Engineer: A phenylalanine on an exposed strand marks this site on the target, a bacterial MaoC-like domain-containing protein.

The target's sequence is: MAIEKGQTFSGSEKVDKYRPIYYAGASGDFNPIHIDPEFGKMVGLGGAILQGLCTLAFASKTVTDWAGDPGKLKRLKCRFSAPVLMEDTISIQGTVADVQTGRAKIDLKVVNHNGVEVLQQVEAEVEA

The starting minibinder, 64 residues long, is: DEIEIELYMSEADFEAFGRESFKKSIEAFLRALTGDENAPLVYEEEIEEDDDGDYTFTVRVRRA

Predicted complex (target, then binder):
Amino acid sequence: MAIEKGQTFSGSEKVDKYRPIYYAGASGDFNPIHIDPEFGKMVGLGGAILQGLCTLAFASKTVTDWAGDPGKLKRLKCRFSAPVLMEDTISIQGTVADVQTGRAKIDLKVVNHNGVEVLQQVEAEVEA
Amino acid sequence: DEIEIELYMSEADFEAFGRESFKKSIEAFLRALTGDENAPLVYEEEIEEDDDGDYTFTVRVRRA
Repeated sequence: MAIEKGQTFSGSEKVDKYRPIYYAGASGDFNPIHIDPEFGKMVGLGGAILQGLCTLAFASKTVTDWAGDPGKLKRLKCRFSAPVLMEDTISIQGTVADVQTGRAKIDLKVVNHNGVEVLQQVEAEVEA
Repeated sequence: DEIEIELYMSEADFEAFGRESFKKSIEAFLRALTGDENAPLVYEEEIEEDDDGDYTFTVRVRRA
């Protein structure tokens, strides 16, 4: 399928309580705010929170699944914004903002179940 | 294939990560993105502090 301006796609991920533990093993990020719910409550976060790069991984997977080829992803940008708590659902909405020769620019909206943006200024570029 | 990743974060988040932990996290992210856990990767990183005290990380990755 040809990629056209205005085209949309979506994805979602449920974050269970084990996800940040698996990600910690892979990434080396063992900050207790991601691992220990009681620590997260003590510091005012409301529980354990997901690593921001894991949230970005969900967004990038949504893009590459839609594009059909992970190799087509050429650029990814985001700003870390609000925490993702355990048992939340992350929703990803992609919109093709521009298509030029060889490259499509995609705006992404990445929100929790309450519609709060957990990543901001999220952009991707894919080979088109 | 090169991919460019640009991340914005607060100074507090950057300090909490530590440079070596952040590097390992980026490598894990890129291996998950490519689907090849064992792919040899060559990557370059650039870290700049902006006027607001936030950091920009630019990472370019290619297969060796």

How do they meet?

Analyst: These structures and binding outcomes are all model predictions, so experiments might show otherwise. The binder's first strand pairs with the target backbone from Lys74 to that phenylalanine, Phe80. Its second helix lies against target Ser27, Leu53, Leu56, Ala57, Leu73 and Leu76.

Engineer: Binder Leu7 rests on target Phe80, while Tyr8 pairs with the target strand and touches its Lys77 and Arg79. What would you anticipate from L7P+Y8W?

Analyst: A steep predicted decline, with no reliable bound arrangement. Proline lacks a backbone NH and may distort the strand, but its effect cannot be separated from the tryptophan's.

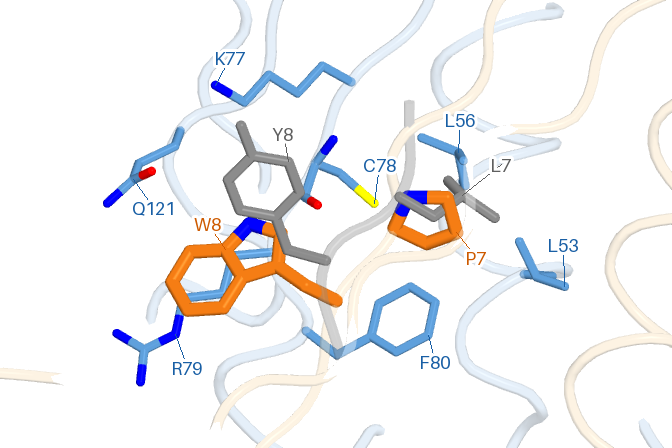
L7P+Y8W, with old side chains gray, new ones orange and target residues blue, including Lys77, Arg79 and Phe80. Throughout, dashed lines are the polar contacts of just the one model drawn; the discussion ignores those that don't recur across predictions.

Engineer: Ser25, on the binder's second helix, only grazes target Tyr23, Ser27, Asp29 and Leu53. Does S25D sacrifice binding strength?

Analyst: No, predicted strength improves greatly, and this becomes the working design. Asp25 hydrogen-bonds to target Ser27, makes a backbone hydrogen bond to Tyr23, and nestles against Tyr23, Asp29, Gln51 and Leu53. Binder Phe17, Ser21 and Phe22 gain contacts too. That polar fit apparently outweighs the nearby negative charge of target Asp29.

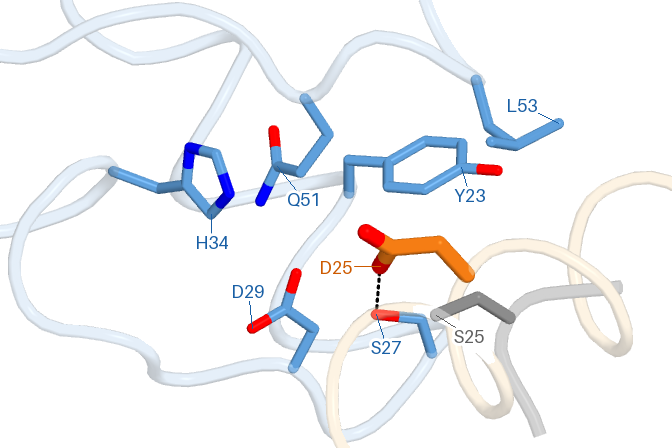
S25D among target Tyr23, Ser27, Asp29, Gln51 and Leu53.

Engineer: Binder Glu6 forms a salt bridge with target Arg75, and binder Phe22 sits against target Leu53 and Phe80. Is binding better with E6D+F22R?

Analyst: No, it is predicted to be much worse. Asp6 keeps the glutamate's contacts, but Arg22 finds no lasting partner, and the binder's backbone hydrogen bonds to target Asn31 disappear. Replacing a ring with a charge beside a hydrophobic patch is the likelier cause, though neither mutation is isolated.

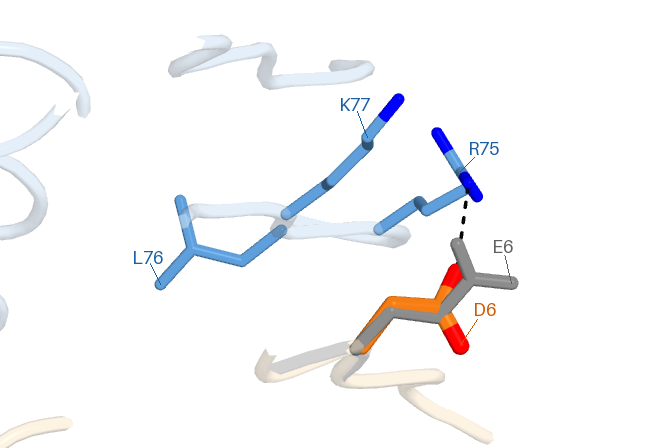
E6D beside target Arg75, Leu76 and Lys77.

Engineer: Binder Tyr8 lies across target Lys77 and Arg79, while binder Thr34 has no consistent contact. True or false: Y8V+T34S would favor binding.

Analyst: True in the predictions, and both mutations join the working design. Val8 keeps the backbone pairing with target Cys78 and Phe80 and still touches Arg79. Binder Ser34 stays off the interface, and binder Arg63 gains a hydrogen bond to target Gly71. Valine's preference for strands may help, but either mutation could be responsible.

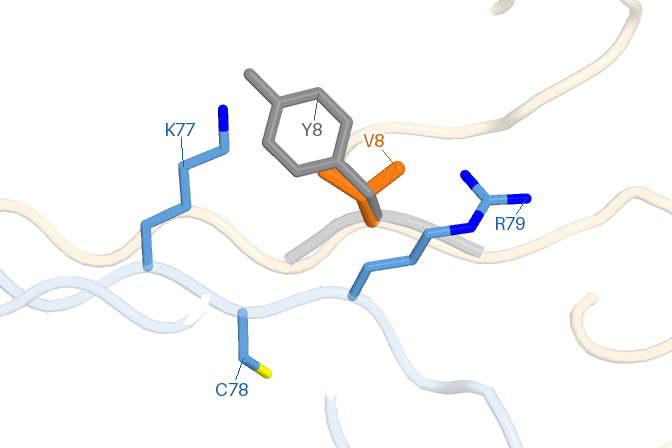
Y8V beside target Lys77, Cys78 and Arg79.

Engineer: Binder Lys24 leans on target Gly28. Should K24R count as a gain-of-binding mutation?

Analyst: No, the computed effect is neutral, so lysine stays. Arginine touches the same glycine, suggesting that either long, positive side chain serves here.

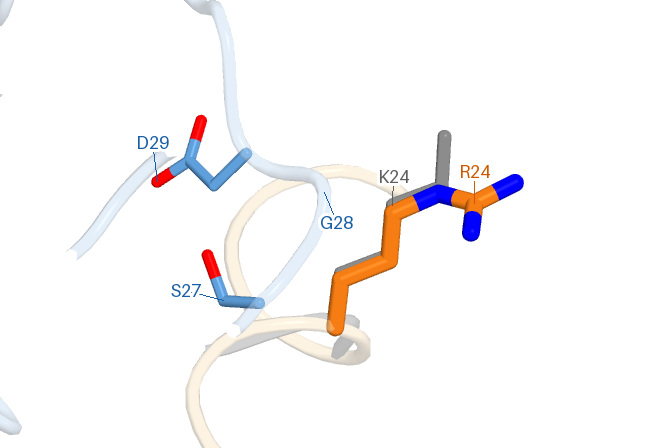
K24R near target Ser27, Gly28 and Asp29.

Engineer: Binder Asp25 hydrogen-bonds to target Tyr23 and Ser27, close to the like charge of Asp29. What would you expect from D25N?

Analyst: A large drop in predicted binding. Asn25 hydrogen-bonds to target Asp29 but loses Tyr23, Ser27 and Gln51, and the neighboring contacts that arrived with S25D vanish. Removing the repulsion seems not to repay the loss of that network.

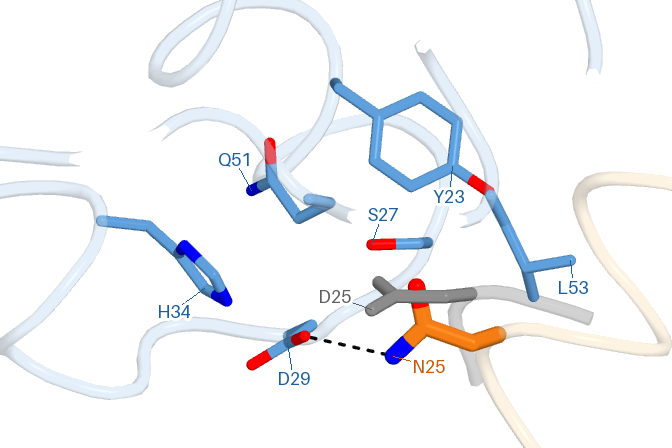
D25N among target Tyr23, Ser27, Asp29, Gln51 and Leu53.

Engineer: Binder Ala28 touches target Ser27, and binder Phe29 fits against target Leu53, Leu56, Ala57 and Leu76. Does A28E+F29M cost binding strength?

Analyst: Yes, modelled strength falls. Glu28 adds contacts with target Tyr23 and Ala26, but Met29 reaches only Leu53 and Leu56. A flexible chain may fill this hydrophobic pocket less well than a ring, although the glutamate could also contribute.

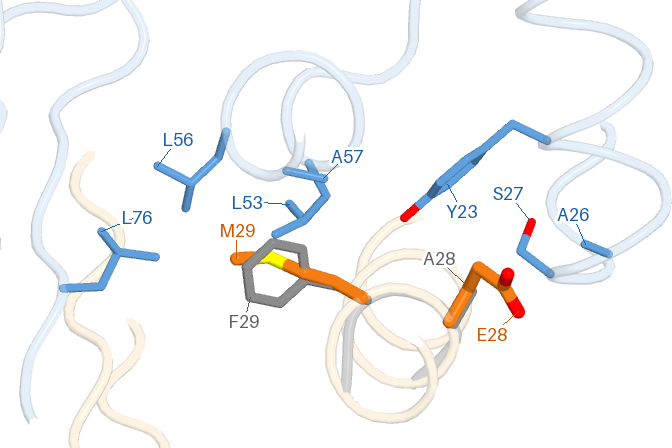
A28E+F29M with target Tyr23, Ser27, Leu53, Leu56 and Leu76.

Engineer: Binder Glu6 pairs with the charge of target Arg75. Phe17, on the binder's first helix, touches target Phe80 and makes a backbone hydrogen bond to Asn31. Does E6Q+F17G bind better?

Analyst: No, the prediction is worse. Gln6 keeps the strand pairing but trades the salt bridge for a hydrogen bond. Gly17 holds target Asn31 yet loses Phe80, and glycine can loosen a helix. Either change could account for the decline.

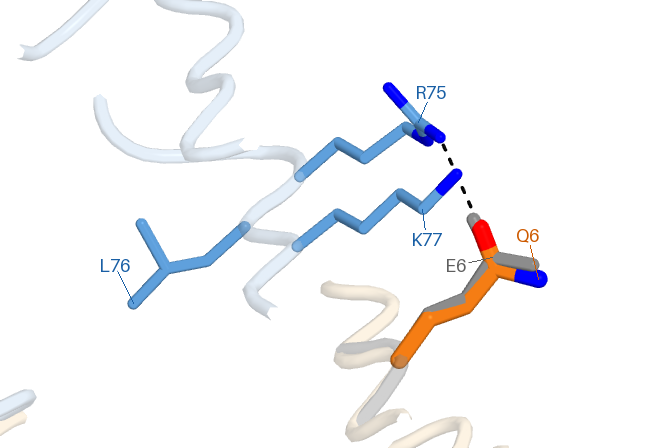
E6Q beside target Arg75, Leu76 and Lys77.

Engineer: Binder Phe17 contacts target Asn31 and Phe80, and binder Asp25 bonds to target Tyr23 and Ser27. True or false: F17W+D25H would favor binding.

Analyst: False; it is predicted to disfavor binding strongly. Trp17 touches target Leu53 and Phe80 but lets go of Asn31. His25 hydrogen-bonds to target Asp29 instead of Tyr23 and Ser27, and binder Phe22 loses its hydrophobic contacts. The larger side chains may crowd this region.

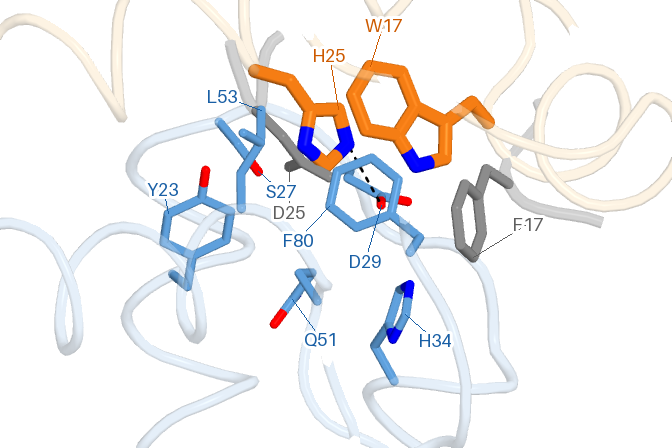
F17W+D25H with target Tyr23, Ser27, Asp29, Leu53 and Phe80.

Engineer: Binder Asp1 has a salt bridge with target Lys74, and binder Ile5 hardly reaches target Leu76. Is D1S+I5L a gain-of-binding candidate?

Analyst: Yes, it gains predicted binding and becomes the working design. Ser1 gives up the salt bridge, while Leu5 settles against target Leu76. Binder Glu6 adds a bridge to target Lys77, and binder Phe29 gains target Tyr23 and Ser60, though binder Asp54 and Arg63 lose contacts. Leucine's shape may fit better, but the gain belongs to the pair.

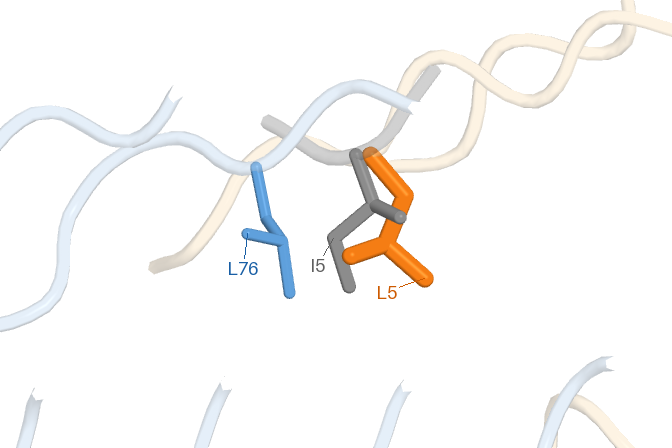
I5L beside target Leu76.

Engineer: Ser10, on the binder's first strand, just brushes target Arg79. What do you anticipate from S10P?

Analyst: A decline in computed binding. Pro10 only skims target Arg79 and Phe80, while binder Phe17 loses its hold on target Asn31 and Phe80. Proline's rigid backbone may shift the helix that follows.

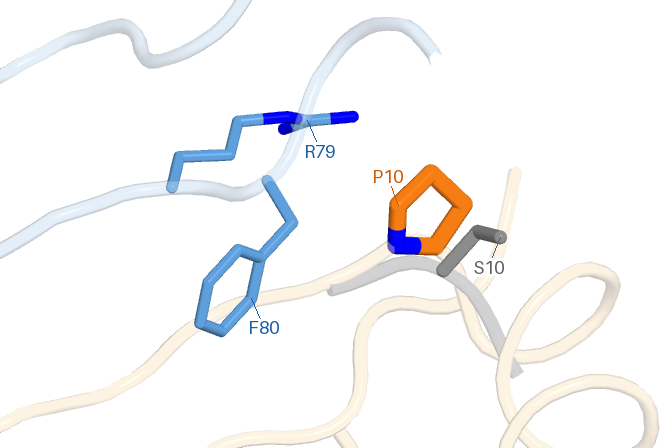
S10P near target Arg79 and Phe80.

Engineer: Binder Lys24 touches target Gly28, and binder Phe29 now contacts target Tyr23, Leu53, Leu56, Ala57, Ser60 and Leu76. Does K24R+F29M sacrifice strength?

Analyst: Yes, a great deal of predicted strength. Arg24 still meets target Gly28, but Met29 retains only Leu56. Since K24R alone is neutral in an earlier working design, the poorly filled pocket is the more probable cause.

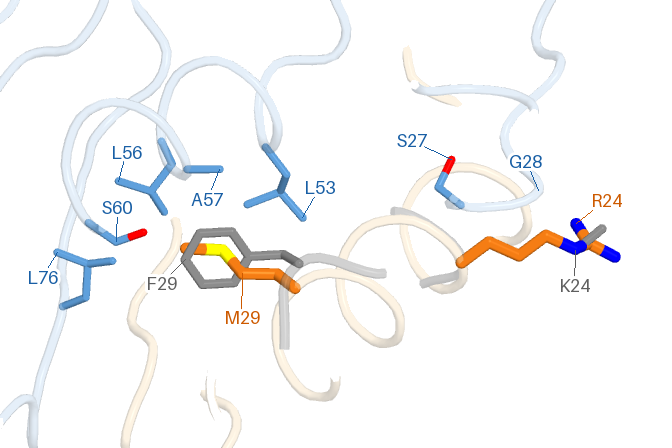
K24R+F29M with target Gly28, Leu53, Leu56, Ala57, Ser60 and Leu76.

Engineer: Binder Asp13 scarcely meets target Phe80, and binder Phe29 occupies that same pocket. Is the target bound better with D13W+F29M?

Analyst: No, about the same in the predictions, so neither mutation is kept. Trp13 reaches a new patch on the target: Leu45, Ile49, Ala82 and Pro83. Met29 holds target Tyr23, Leu53, Leu56 and Ala57 this time. The tryptophan may offset a cost from methionine, but no candidate carries it alone.

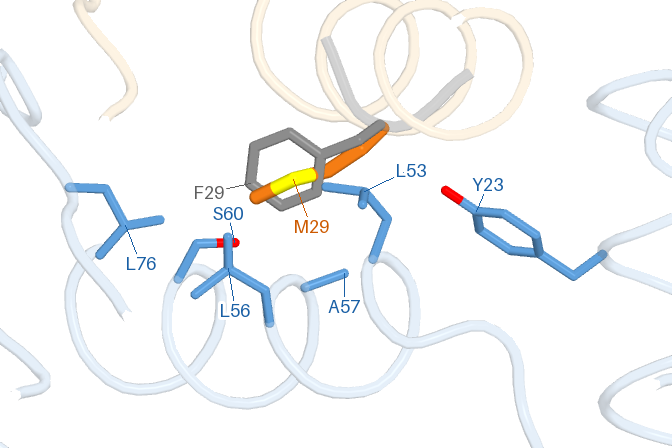
F29M among target Tyr23, Leu53, Leu56, Ala57, Ser60 and Leu76.

Engineer: Binder Ile3 lies against target Leu73 and Lys74, and binder Phe29 against the pocket leucines. True or false: I3K+F29W would favor binding.

Analyst: False; modelled binding weakens. Lys3 hydrogen-bonds to the target backbone at Gly71 and Leu73 but brings positive charge near Lys74. Trp29 keeps the pocket contacts and hydrogen-bonds to target Ser60, while the backbone bond to Tyr23 goes. Repulsion or bulk may be responsible; the contacts do not settle it.

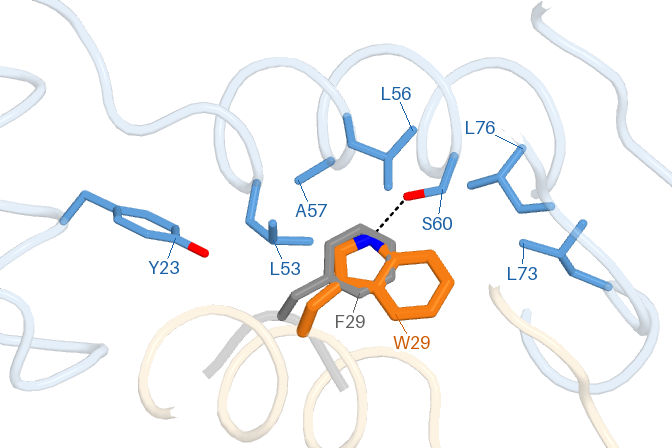
F29W among target Tyr23, Leu53, Leu56, Ser60 and Leu76.

Engineer: Binder Leu5 rests on target Leu76. Should L5R be considered a gain-of-binding mutation?

Analyst: No, predicted binding falls sharply, and the binder cannot be placed with confidence. A charged side chain is probably hard to bury against this hydrophobic surface.

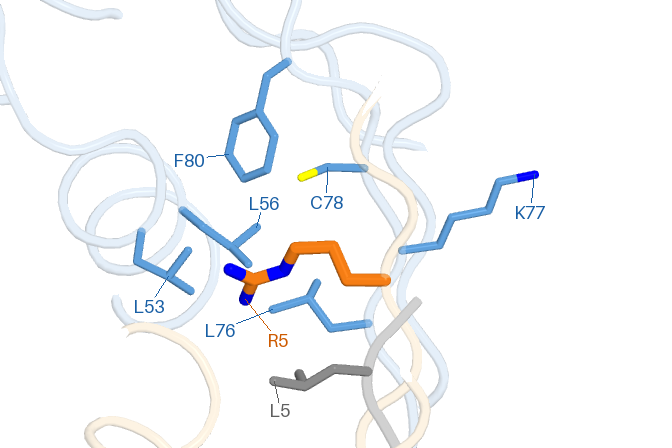
L5R, overlaid on the earlier design's pose, near target Leu53, Leu56, Leu76, Cys78 and Phe80.

Engineer: Binder Asp25 still bonds to target Tyr23 and Ser27. What would you expect from D25N in the current working design?

Analyst: Again a large predicted decline. Asn25 hydrogen-bonds to target Tyr23 and Asp29 but loses Ser27 and Gln51, and binder Phe17 and Ser21 lose their contacts with the target loop. Serine, asparagine and histidine all lack aspartate's hydrogen bond to target Ser27, which suggests that it helps seat the helix.

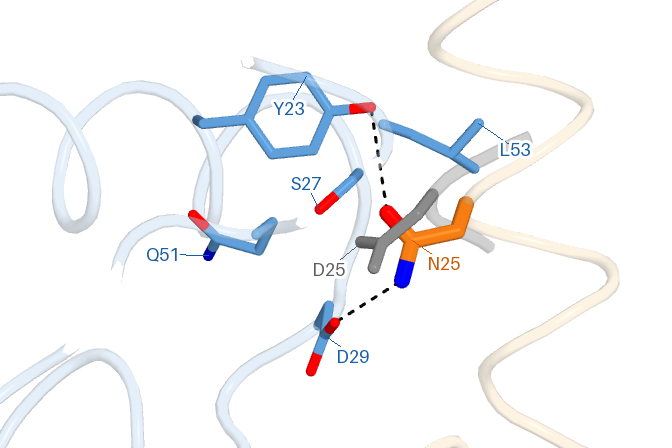
D25N with target Tyr23, Ser27, Asp29, Gln51 and Leu53.

Engineer: Which design comes out best overall?

Analyst: The one carrying D1S+I5L+Y8V+S25D+T34S. It has a confidently modelled interface and is predicted to bind far better than the start.

Its sequence is: SEIELELVMSEADFEAFGRESFKKDIEAFLRALSGDENAPLVYEEEIEEDDDGDYTFTVRVRRA

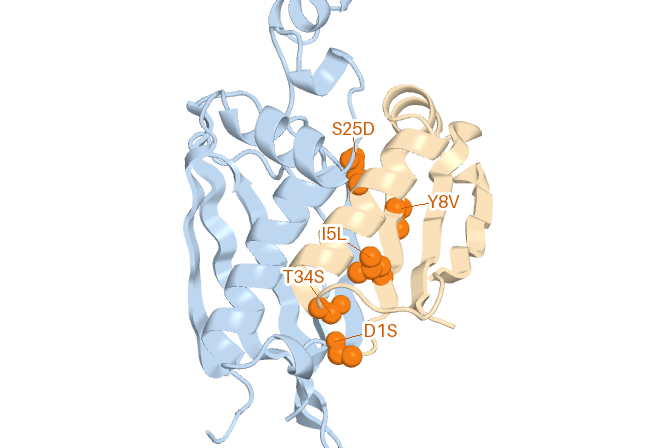
The final complex, with the target pale blue, the binder pale orange and side chains that differ from the start as orange spheres.

Engineer: So what does this target want from a binder?

Analyst: The predictions favor a binder strand paired with target Lys74 through Phe80. In the best design, that strand offers hydrophobic Leu5 to target Leu76 and acidic Glu6 to target Arg75 and Lys77, with a compact valine sufficing at position 8. Binder Leu7, Met9, Phe17 and Phe22 gather around target Phe80.

On the binder's second helix, the clearest preference is aspartate at 25, hydrogen-bonded to target Ser27. Phenylalanine at 29 appears to suit the leucine-lined pocket, as no candidate replacing it does better.

The predictions argue against arginine at binder position 5, proline in the pairing strand and asparagine at 25. Less certainly, because the mutations come in pairs, they also discourage a charge at 22, histidine at 25 and replacing the phenylalanine at 17.